# Designing a minibinder for translation initiation factor 5A

The target is translation initiation factor 5A from the TACK group.

Target sequence: MSKPVDLGSVKEGSYIIIDDEPCRVVNREHFKPGKHGAAKIRLVAISIFTGSKKSIVAGVDSRVEVPMIDKRSGQIISTTQASVQVMDLQTFVVFETPTPPESEVGGPLSPGAEVEYWSVMGRNKIMRIKGGT

Starting binder: QLSLAAYKRTRRFVRRTLRWLRRKRKKAEKAGDTELAQRPQNAIEALQAILAEIEAPIEELEAQQ

Predicted complex (target, then binder):
């Protein structure tokens, strides 16, 4: 799910959809081409899922979409070297995702660990290990 | 590839979680809430598939002992 907004309202640290990919804005620059040109924004963002750098240059009134981010709790059910399976603690939906680097989530994942994951545009990403005691 | 001990820990955790899910389903069914009962049922099916996937590696690694 997403909603349209003016590009001028999208701030650094917020989220934007570029090329159907949800991204976190890391840099934003206002500029005006020539003395009589309309104000424009150069925006750089990083894909939530791939880490790829994306950019857009457009007028401040251009319509862009921002993603709805659903922050959820899950429990690690199984792990392999390549993937993990997670059960959502409220809905009990089970999904599989590539094993994230330990540095991205705060340590190794093991069965029974509770995680925060994000559900965005039908895709899931483990963000951090919860409750490290 | 996981060690035999790691596979057995996963199997134990999945089996325990299945028991918990079956209790939650039964509780929802006794309360007459069929929509709530469907949530643990979906998870039960997924976890049963995980058990099926890990049985062969466990058997193979046990045979090596």
């Amino acid at each position: 799910m997403s909603k349209p907004v003016d590009l001028g309202s999208v701030k650094e640290g917020s989220y934007i959809i570029i090329d159907d990919e949800p991204c976190r804005v890391v840099n934003r620059e206002h500029f005006k081409p020539g003395k009589h040109g309309a104000a424009k924004i150069r925006l750089v963002a990083i894909s939530i899922f791939t880490g790829s750098k994306k950019s857009i240059v457009a007028g401040v009134d251009s319509r862009v979409e921002v993603p709805m981010i659903d922050k959820r709790s899950g429990q690690i059910i199984s792990t392999t070297q390549a993937s993990v399976q997670v059960m959502d603690l409220q809905t009990f939906v089970v999904f599989e995702t590539p094993t994230p680097p330990e540095s991205e989530v705060g340590g190794p994942l093991s069965p029974g660990a509770e995680v925060e994951y994000w559900s965005v545009m039908g895709r899931n990403k483990i963000m951090r290990i919860k409750g490290g005691t | 590839q996981l060690s035999l001990a790691a596979y057995k820990r996963t199997r134990r955790f999945v089996r325990r979680t299945l028991r918990w899910l079956r209790r939650k389903r039964k509780k929802a069914e006794k309360a007459g809430d069929t929509e709530l009962a469907q949530r643990p049922q979906n998870a039960i099916e997924a976890l049963q598939a995980i058990l099926a996937e890990i049985e062969a590696p466990i058997e193979e690694l046990e045979a090596q002992q």

All structures and effects on binding described here come from a prediction model, not from laboratory measurements.

## The helix faces around target M87, F92 and I77

Q: Say we engineer L21F into the binder. Is the prediction a gain, a loss or no real change in binding?

A: A large predicted loss. Binder L21, on helix 1, rests against target M87 and F92, whereas the phenylalanine variant cannot be placed reliably on the target. Both side chains are hydrophobic, so the ring's size or shape is the likely problem. The starting design remains the incumbent, the best so far.

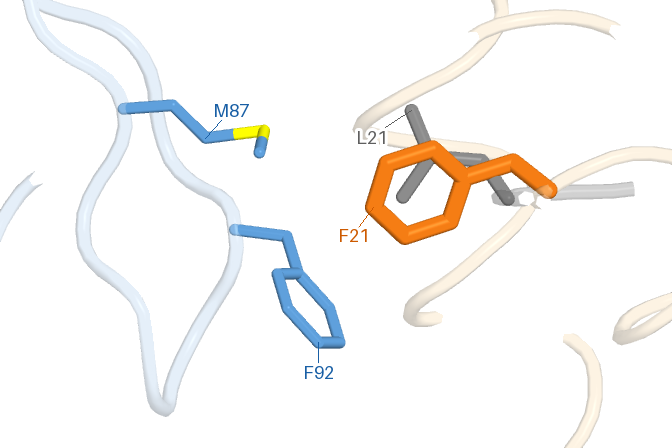
L21F beside target M87 and F92, with the old side chain gray, the new one orange and target residues blue. Dashes in these pictures mark polar contacts in a single prediction; the description keeps to bonds found in a majority of the models.

Q: Would T17V be expected to mature affinity?

A: Yes, predicted affinity rises. Binder T17, on helix 1, only grazes target M87, while valine packs against it. Swapping a hydroxyl for a methyl keeps the shape and probably suits the nonpolar methionine better. This variant becomes the incumbent.

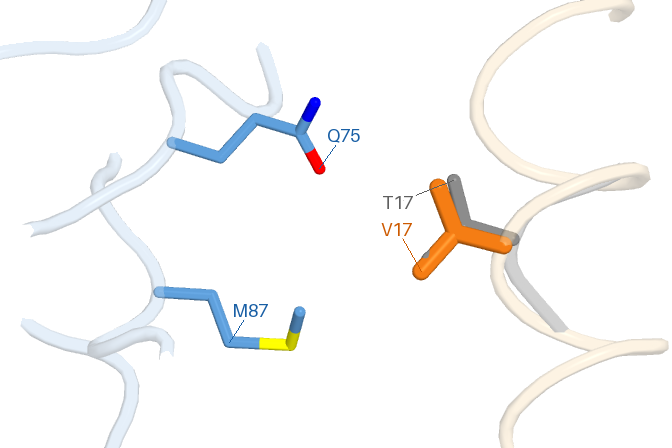
T17V with target Q75 and M87.

Q: What happens to binding in the L2Q+V17E+R39T variant?

A: It is predicted to fall sharply. In the incumbent, binder L2 brushes target T79 from a loop, V17 meets target M87, and R39 on helix 2 lies against target T91. The variant has no dependable binding mode. A charge beside M87 is a plausible cause, though the mutations are not separated.

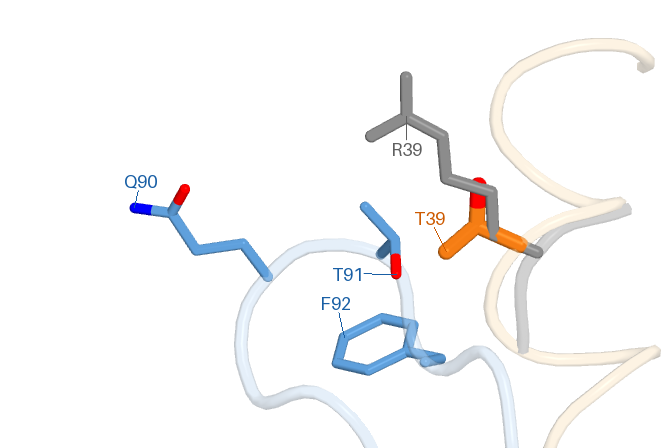
R39T overlaid on the incumbent's pose, near target Q90, T91 and F92.

Q: Does F13W+I50N leave the target bound more firmly than the incumbent does?

A: No, far less firmly in the model. Binder F13, on helix 1, nestles among target Q75, I77, P111 and G112, and I50, on helix 2, touches target I77 and Q85. No convincing complex emerges once both change. Tryptophan may crowd its site, asparagine may be too polar for I77, or both.

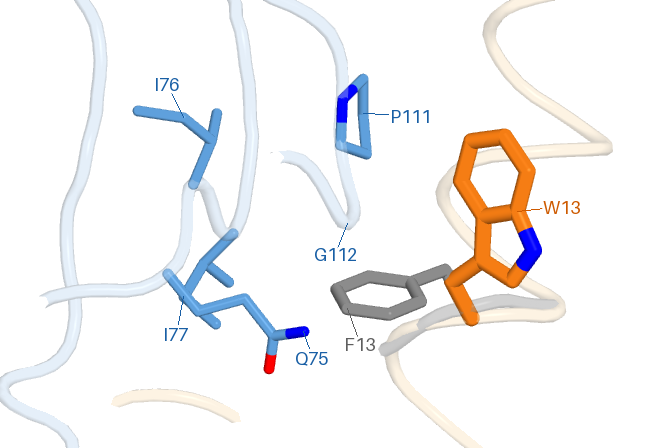
F13W superimposed on the earlier pose, with target Q75, I76, I77, P111 and G112.

Q: Could you check whether L2V+L21Y+R39Q gives the target a stronger partner?

A: It gives a much weaker predicted partner. The original binder residues lie by target T79, M87 and F92, and T91 respectively, but the variant's placement is uncertain. Because L21F alone is so damaging, another ring at binder position 21 is the leading suspect.

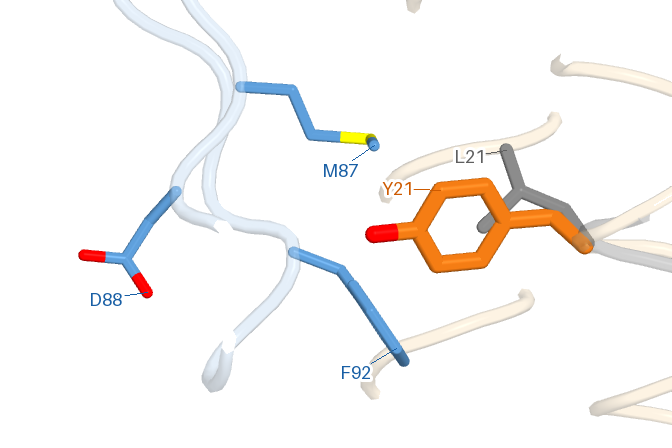
L21Y overlaid on the incumbent's pose, beside target M87, D88 and F92.

Q: Rate F13H+A43G: helps, hurts or neutral?

A: It helps predicted binding and becomes the incumbent. Binder H13 keeps the phenylalanine's packing on target I77, P111 and G112, and adds hydrogen bonds to target Q75 and the backbone of I76 and G112. On helix 2, binder G43 trades alanine's packing on target F92 for a hydrogen bond between the two backbones.

Elsewhere, binder L2 now reaches target T80, and target I77 gains contact with binder V17 while losing it with I50. A polar ring seems to suit the exposed backbone, and glycine may allow a closer approach, but neither can be credited alone.

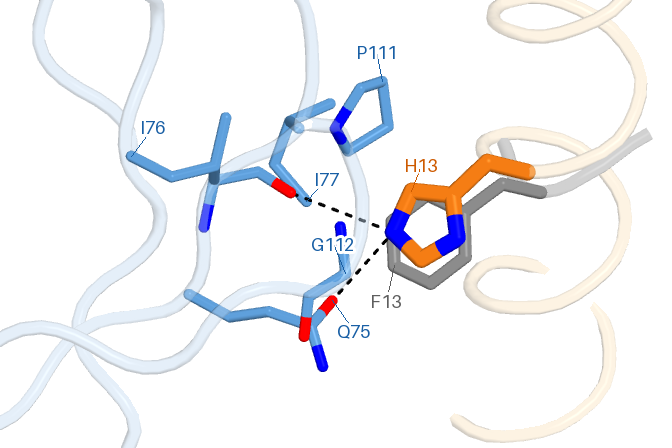
F13H among target Q75, I76, I77, P111 and G112.

## Along helix 2 and around target F92

Q: Suppose we introduce W20S+R39Y+G43I. Should we expect a gain, a loss or no real change?

A: A steep loss is expected. All three binder positions engage target F92: W20 packs on it from helix 1, R39 spans it and T91, and G43 bonds to its backbone. The model cannot settle on a pose for the variant. Serine removes a broad aromatic surface, and isoleucine may not fit where glycine sits.

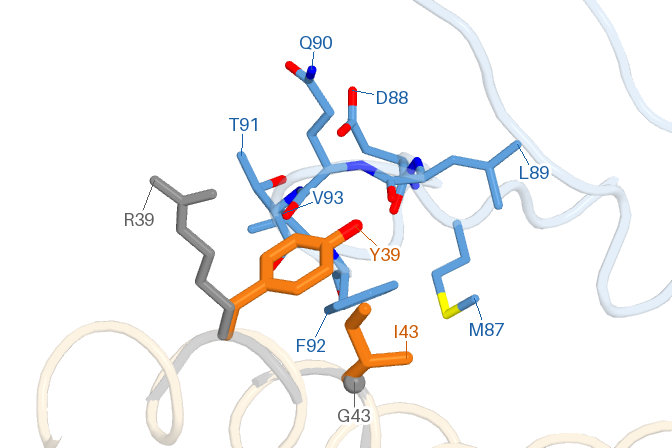
R39Y+G43I superimposed on the earlier pose, with the target stretch from M87 to V93.

Q: Would E55L count as an affinity-maturing mutation?

A: No, computed affinity stays flat. Neither glutamate nor leucine at this helix 2 position makes lasting contact with the target, so the added hydrophobic surface apparently has nothing to cover. The mutation is not kept.

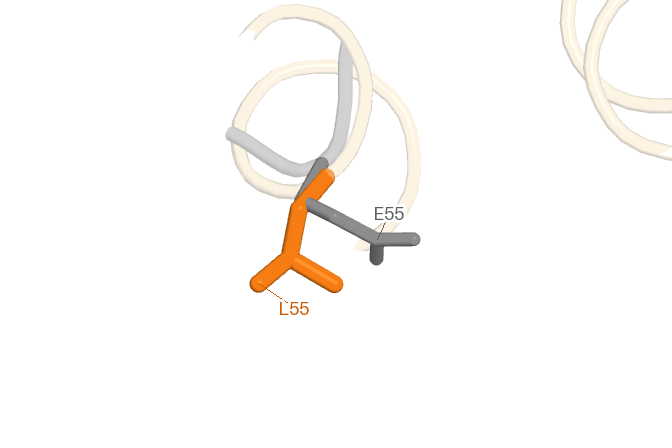
E55L, with no target residue near enough to draw.

Q: How does binding respond to L36Y+R39L+P40A?

A: It is predicted to go up, and all three helix 2 mutations enter the incumbent. Binder Y36 reaches target F92, where leucine had no stable contact, and A40 packs on F92 as proline did. Binder L39 only skims target Q90, T91 and F92, giving up arginine's packing, and the backbone hydrogen bond from binder G43 disappears. The new aromatic contact and the removal of a helix-distorting proline could each outweigh those losses.

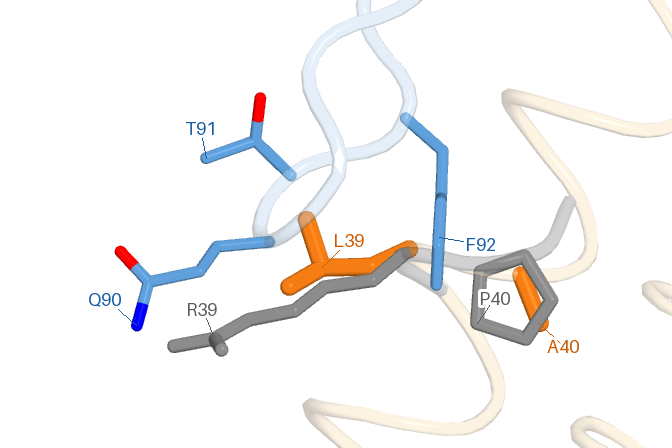
R39L+P40A near target Q90, T91 and F92.

Q: Is the target held more firmly with H13Q+L39M+A40E than with the incumbent?

A: No, the modelled hold is far weaker. With no trustworthy pose, neither the hydrogen bonds of binder H13 around target Q75 nor the light touch of binder L39 can be compared with new contacts. Glutamine can hydrogen-bond but lacks histidine's flat ring, and A40E brings a charge to a position facing target F92. Either could be costly.

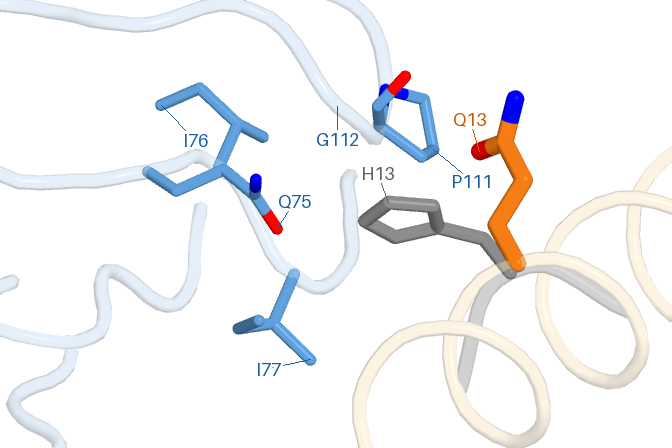
H13Q overlaid on the incumbent's pose, with target Q75, I76, I77, P111 and G112.

Q: Does E53D+E59A give the target a stronger partner?

A: No, an equivalent one by prediction. On helix 2, shortening binder E53 removes a glancing contact with target Q85, while position 59 stays clear of the target in both forms. Neither seems to contribute much, and the incumbent stands.

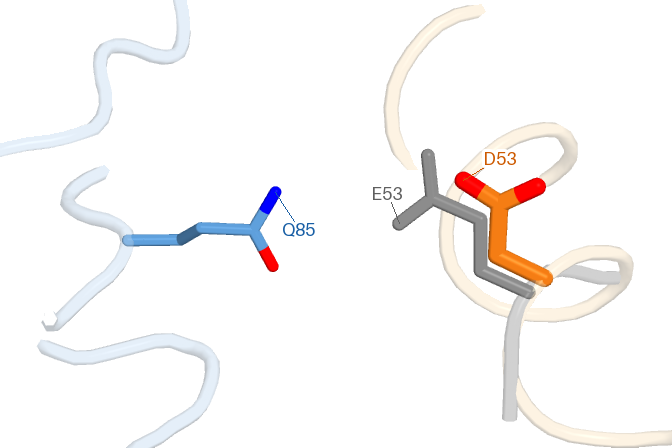
E53D with target Q85.

Q: How would you rate L21V+L39I+A40V: helpful, harmful or neutral?

A: Harmful to predicted binding. Binder V21 still meets target F92 but loses leucine's contact with M87. Binder I39 settles against target T91, and V40 stays on target F92, which binder Y36 no longer packs against. New contacts from binder L47 to target M87 and binder I50 to target V94 evidently do not compensate. Valine may be too short at 21, or may displace the tyrosine from position 40.

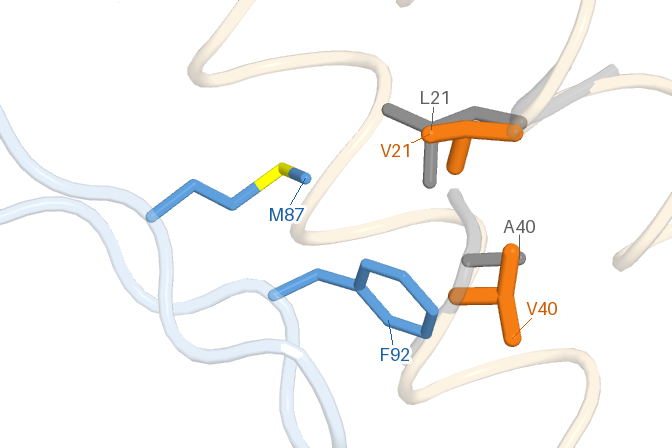
L21V+A40V beside target M87 and F92.

## The target strand around I77 and the binder's outer surface

Q: Say we build in T10K+W20I. Gain, loss or no real change?

A: A large loss in computed binding. Binder T10, on helix 1, sits against target S78, whereas lysine merely brushes S78, T79 and T80. Binder I20 loses tryptophan's contact with target F92, and binder H13 stops packing on target G112. Helix 1 appears to loosen in two places, though each mutation's share is unknown.

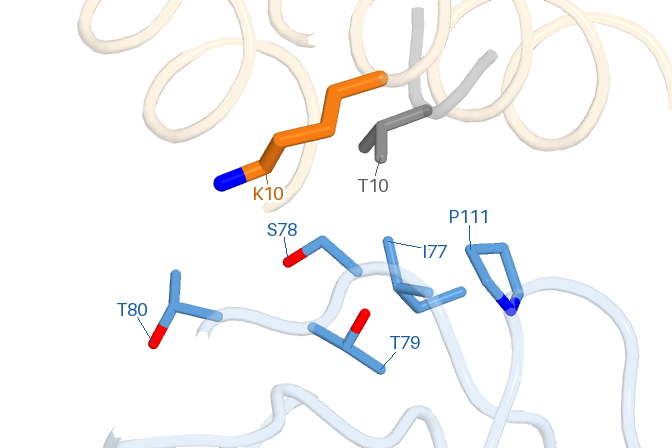
T10K with target I77, S78, T79, T80 and P111.

Q: Should V14L+L39Y+E53T be expected to mature affinity?

A: No, it erodes predicted affinity. Binder L14, on helix 1, turns a faint touch on target I77 into packing, and binder Y39 does the same at target T91. Binder T53 gives up only a marginal contact with target Q85. These contacts do not explain the decline.

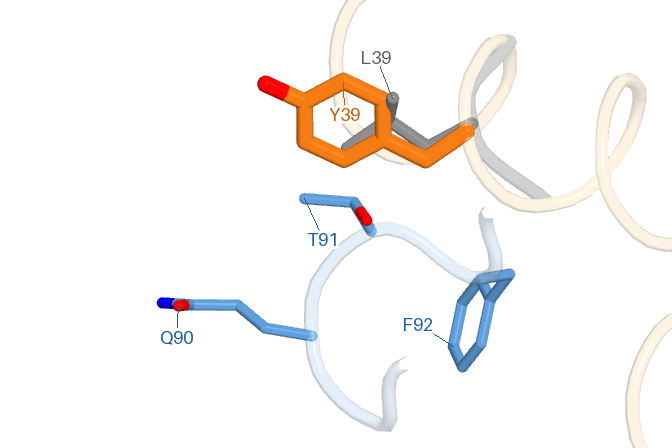
L39Y beside target Q90, T91 and F92.

Q: What happens to binding with E59A alone?

A: It is predicted to stay put. Neither side chain engages the target from this helix 2 site, in agreement with the earlier E53D+E59A trial. The incumbent is unchanged.

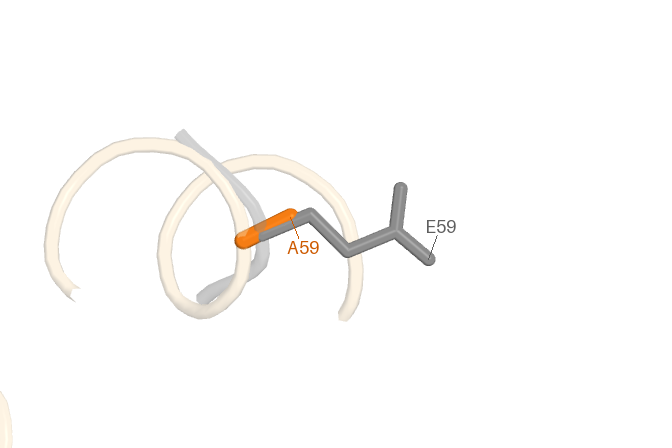
E59A, with no target residue within drawing distance.

Q: Does A5P leave the target more firmly bound?

A: No, about as firmly in the model. Binder position 5 has no persistent target contact before or after. Proline often disrupts helices, but it is probably tolerated here because this is the beginning of helix 1. It is not carried forward.

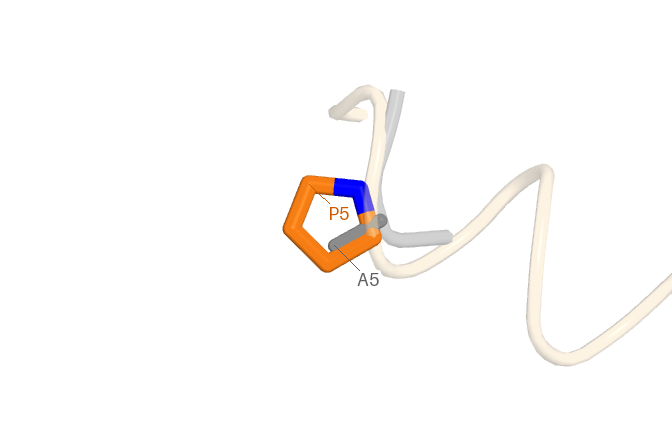
A5P, with no target residue close enough to show.

Q: Could you check whether V14W makes the binder a stronger partner?

A: It makes a far weaker one, according to the prediction. Binder V14 lightly touches target I77, and with tryptophan there the binder cannot be docked with confidence. A light contact need not mean spare room, and the large ring probably crowds this site. The decline of the variant containing L14 fits that reading.

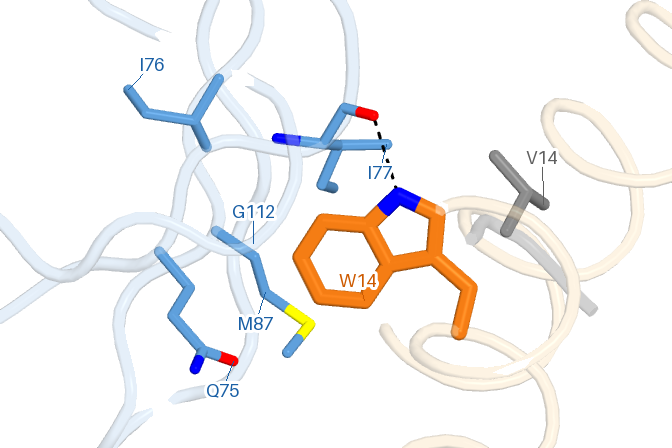
V14W with target Q75, I76, I77, M87 and G112.

Q: Rate K8R+L18I: helps, hurts or neutral?

A: Neutral for predicted binding, so the incumbent stays. Both are conservative helix 1 mutations at sites without sustained target contact. Binder H13 loses its hydrogen bond to the backbone of target I76, and binder V17 its packing on target I77, at no evident cost.

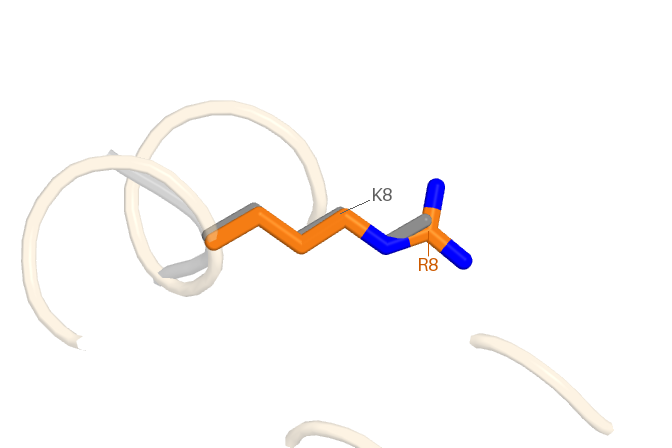
K8R, with no target residue near enough to appear.

Q: Say we engineer V17Q+A46W into the binder. Gain, loss or no real change?

A: A predicted loss. Binder V17 packs against target I77 and M87, but glutamine only grazes them and Q75. On helix 2, binder position 46 rests on target V94 as either alanine or tryptophan. Lost hydrophobic packing at 17 is the likelier cause, consistent with the threonine and glutamate variants, although W46 may contribute.

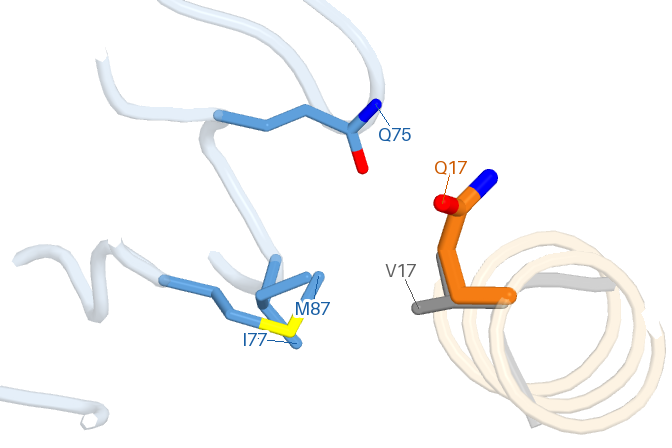
V17Q near target Q75, I77 and M87.

## The whole interface

The best design carries F13H+T17V+L36Y+R39L+P40A+A43G. It is predicted to bind far better than the starting design, and its interface is modelled with confidence.

Final binder: QLSLAAYKRTRRHVRRVLRWLRRKRKKAEKAGDTEYAQLAQNGIEALQAILAEIEAPIEELEAQQ

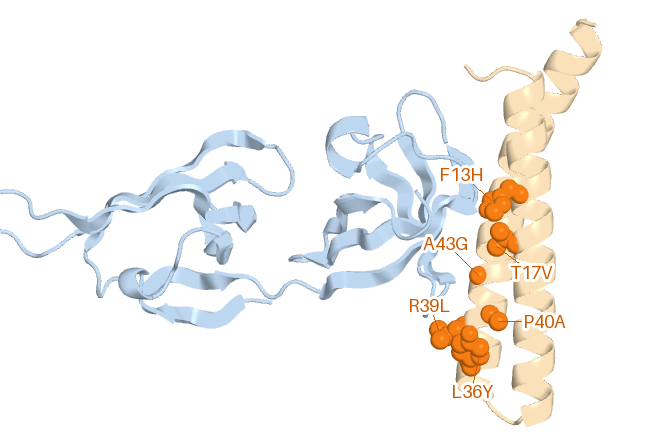
The final complex, with the target pale blue, the binder pale orange and side chains that differ from the start as orange spheres.

The predictions favor a closely fitted, mostly hydrophobic face over target I77, M87 and F92. The clearest evidence, from single mutations, supports valine over threonine at binder position 17 and leucine over phenylalanine at 21. Binder W20, L21, K24, Y36 and A40 surround target F92, and the best design has small residues at 40 and 43. Binder H13 supplies the polar anchor, bonding to target Q75 and nearby backbone. The preferences at 13, 20, 36, 40 and 43 come from combined mutations and are less certain.

Further packing comes from binder L2 and T10 on target T80 and S78, binder A46 on target V94, and binder L47 and I50 on target I77, with I50 also reaching target Q85. The mutations tried at binder positions 5, 8, 18, 55 and 59 make little predicted difference.

The predictions argue against large rings at binder positions 14 and 21 and polar side chains at 17. More tentatively, they favor keeping H13 and W20, and avoiding charge or bulk at 40 and bulk at 43.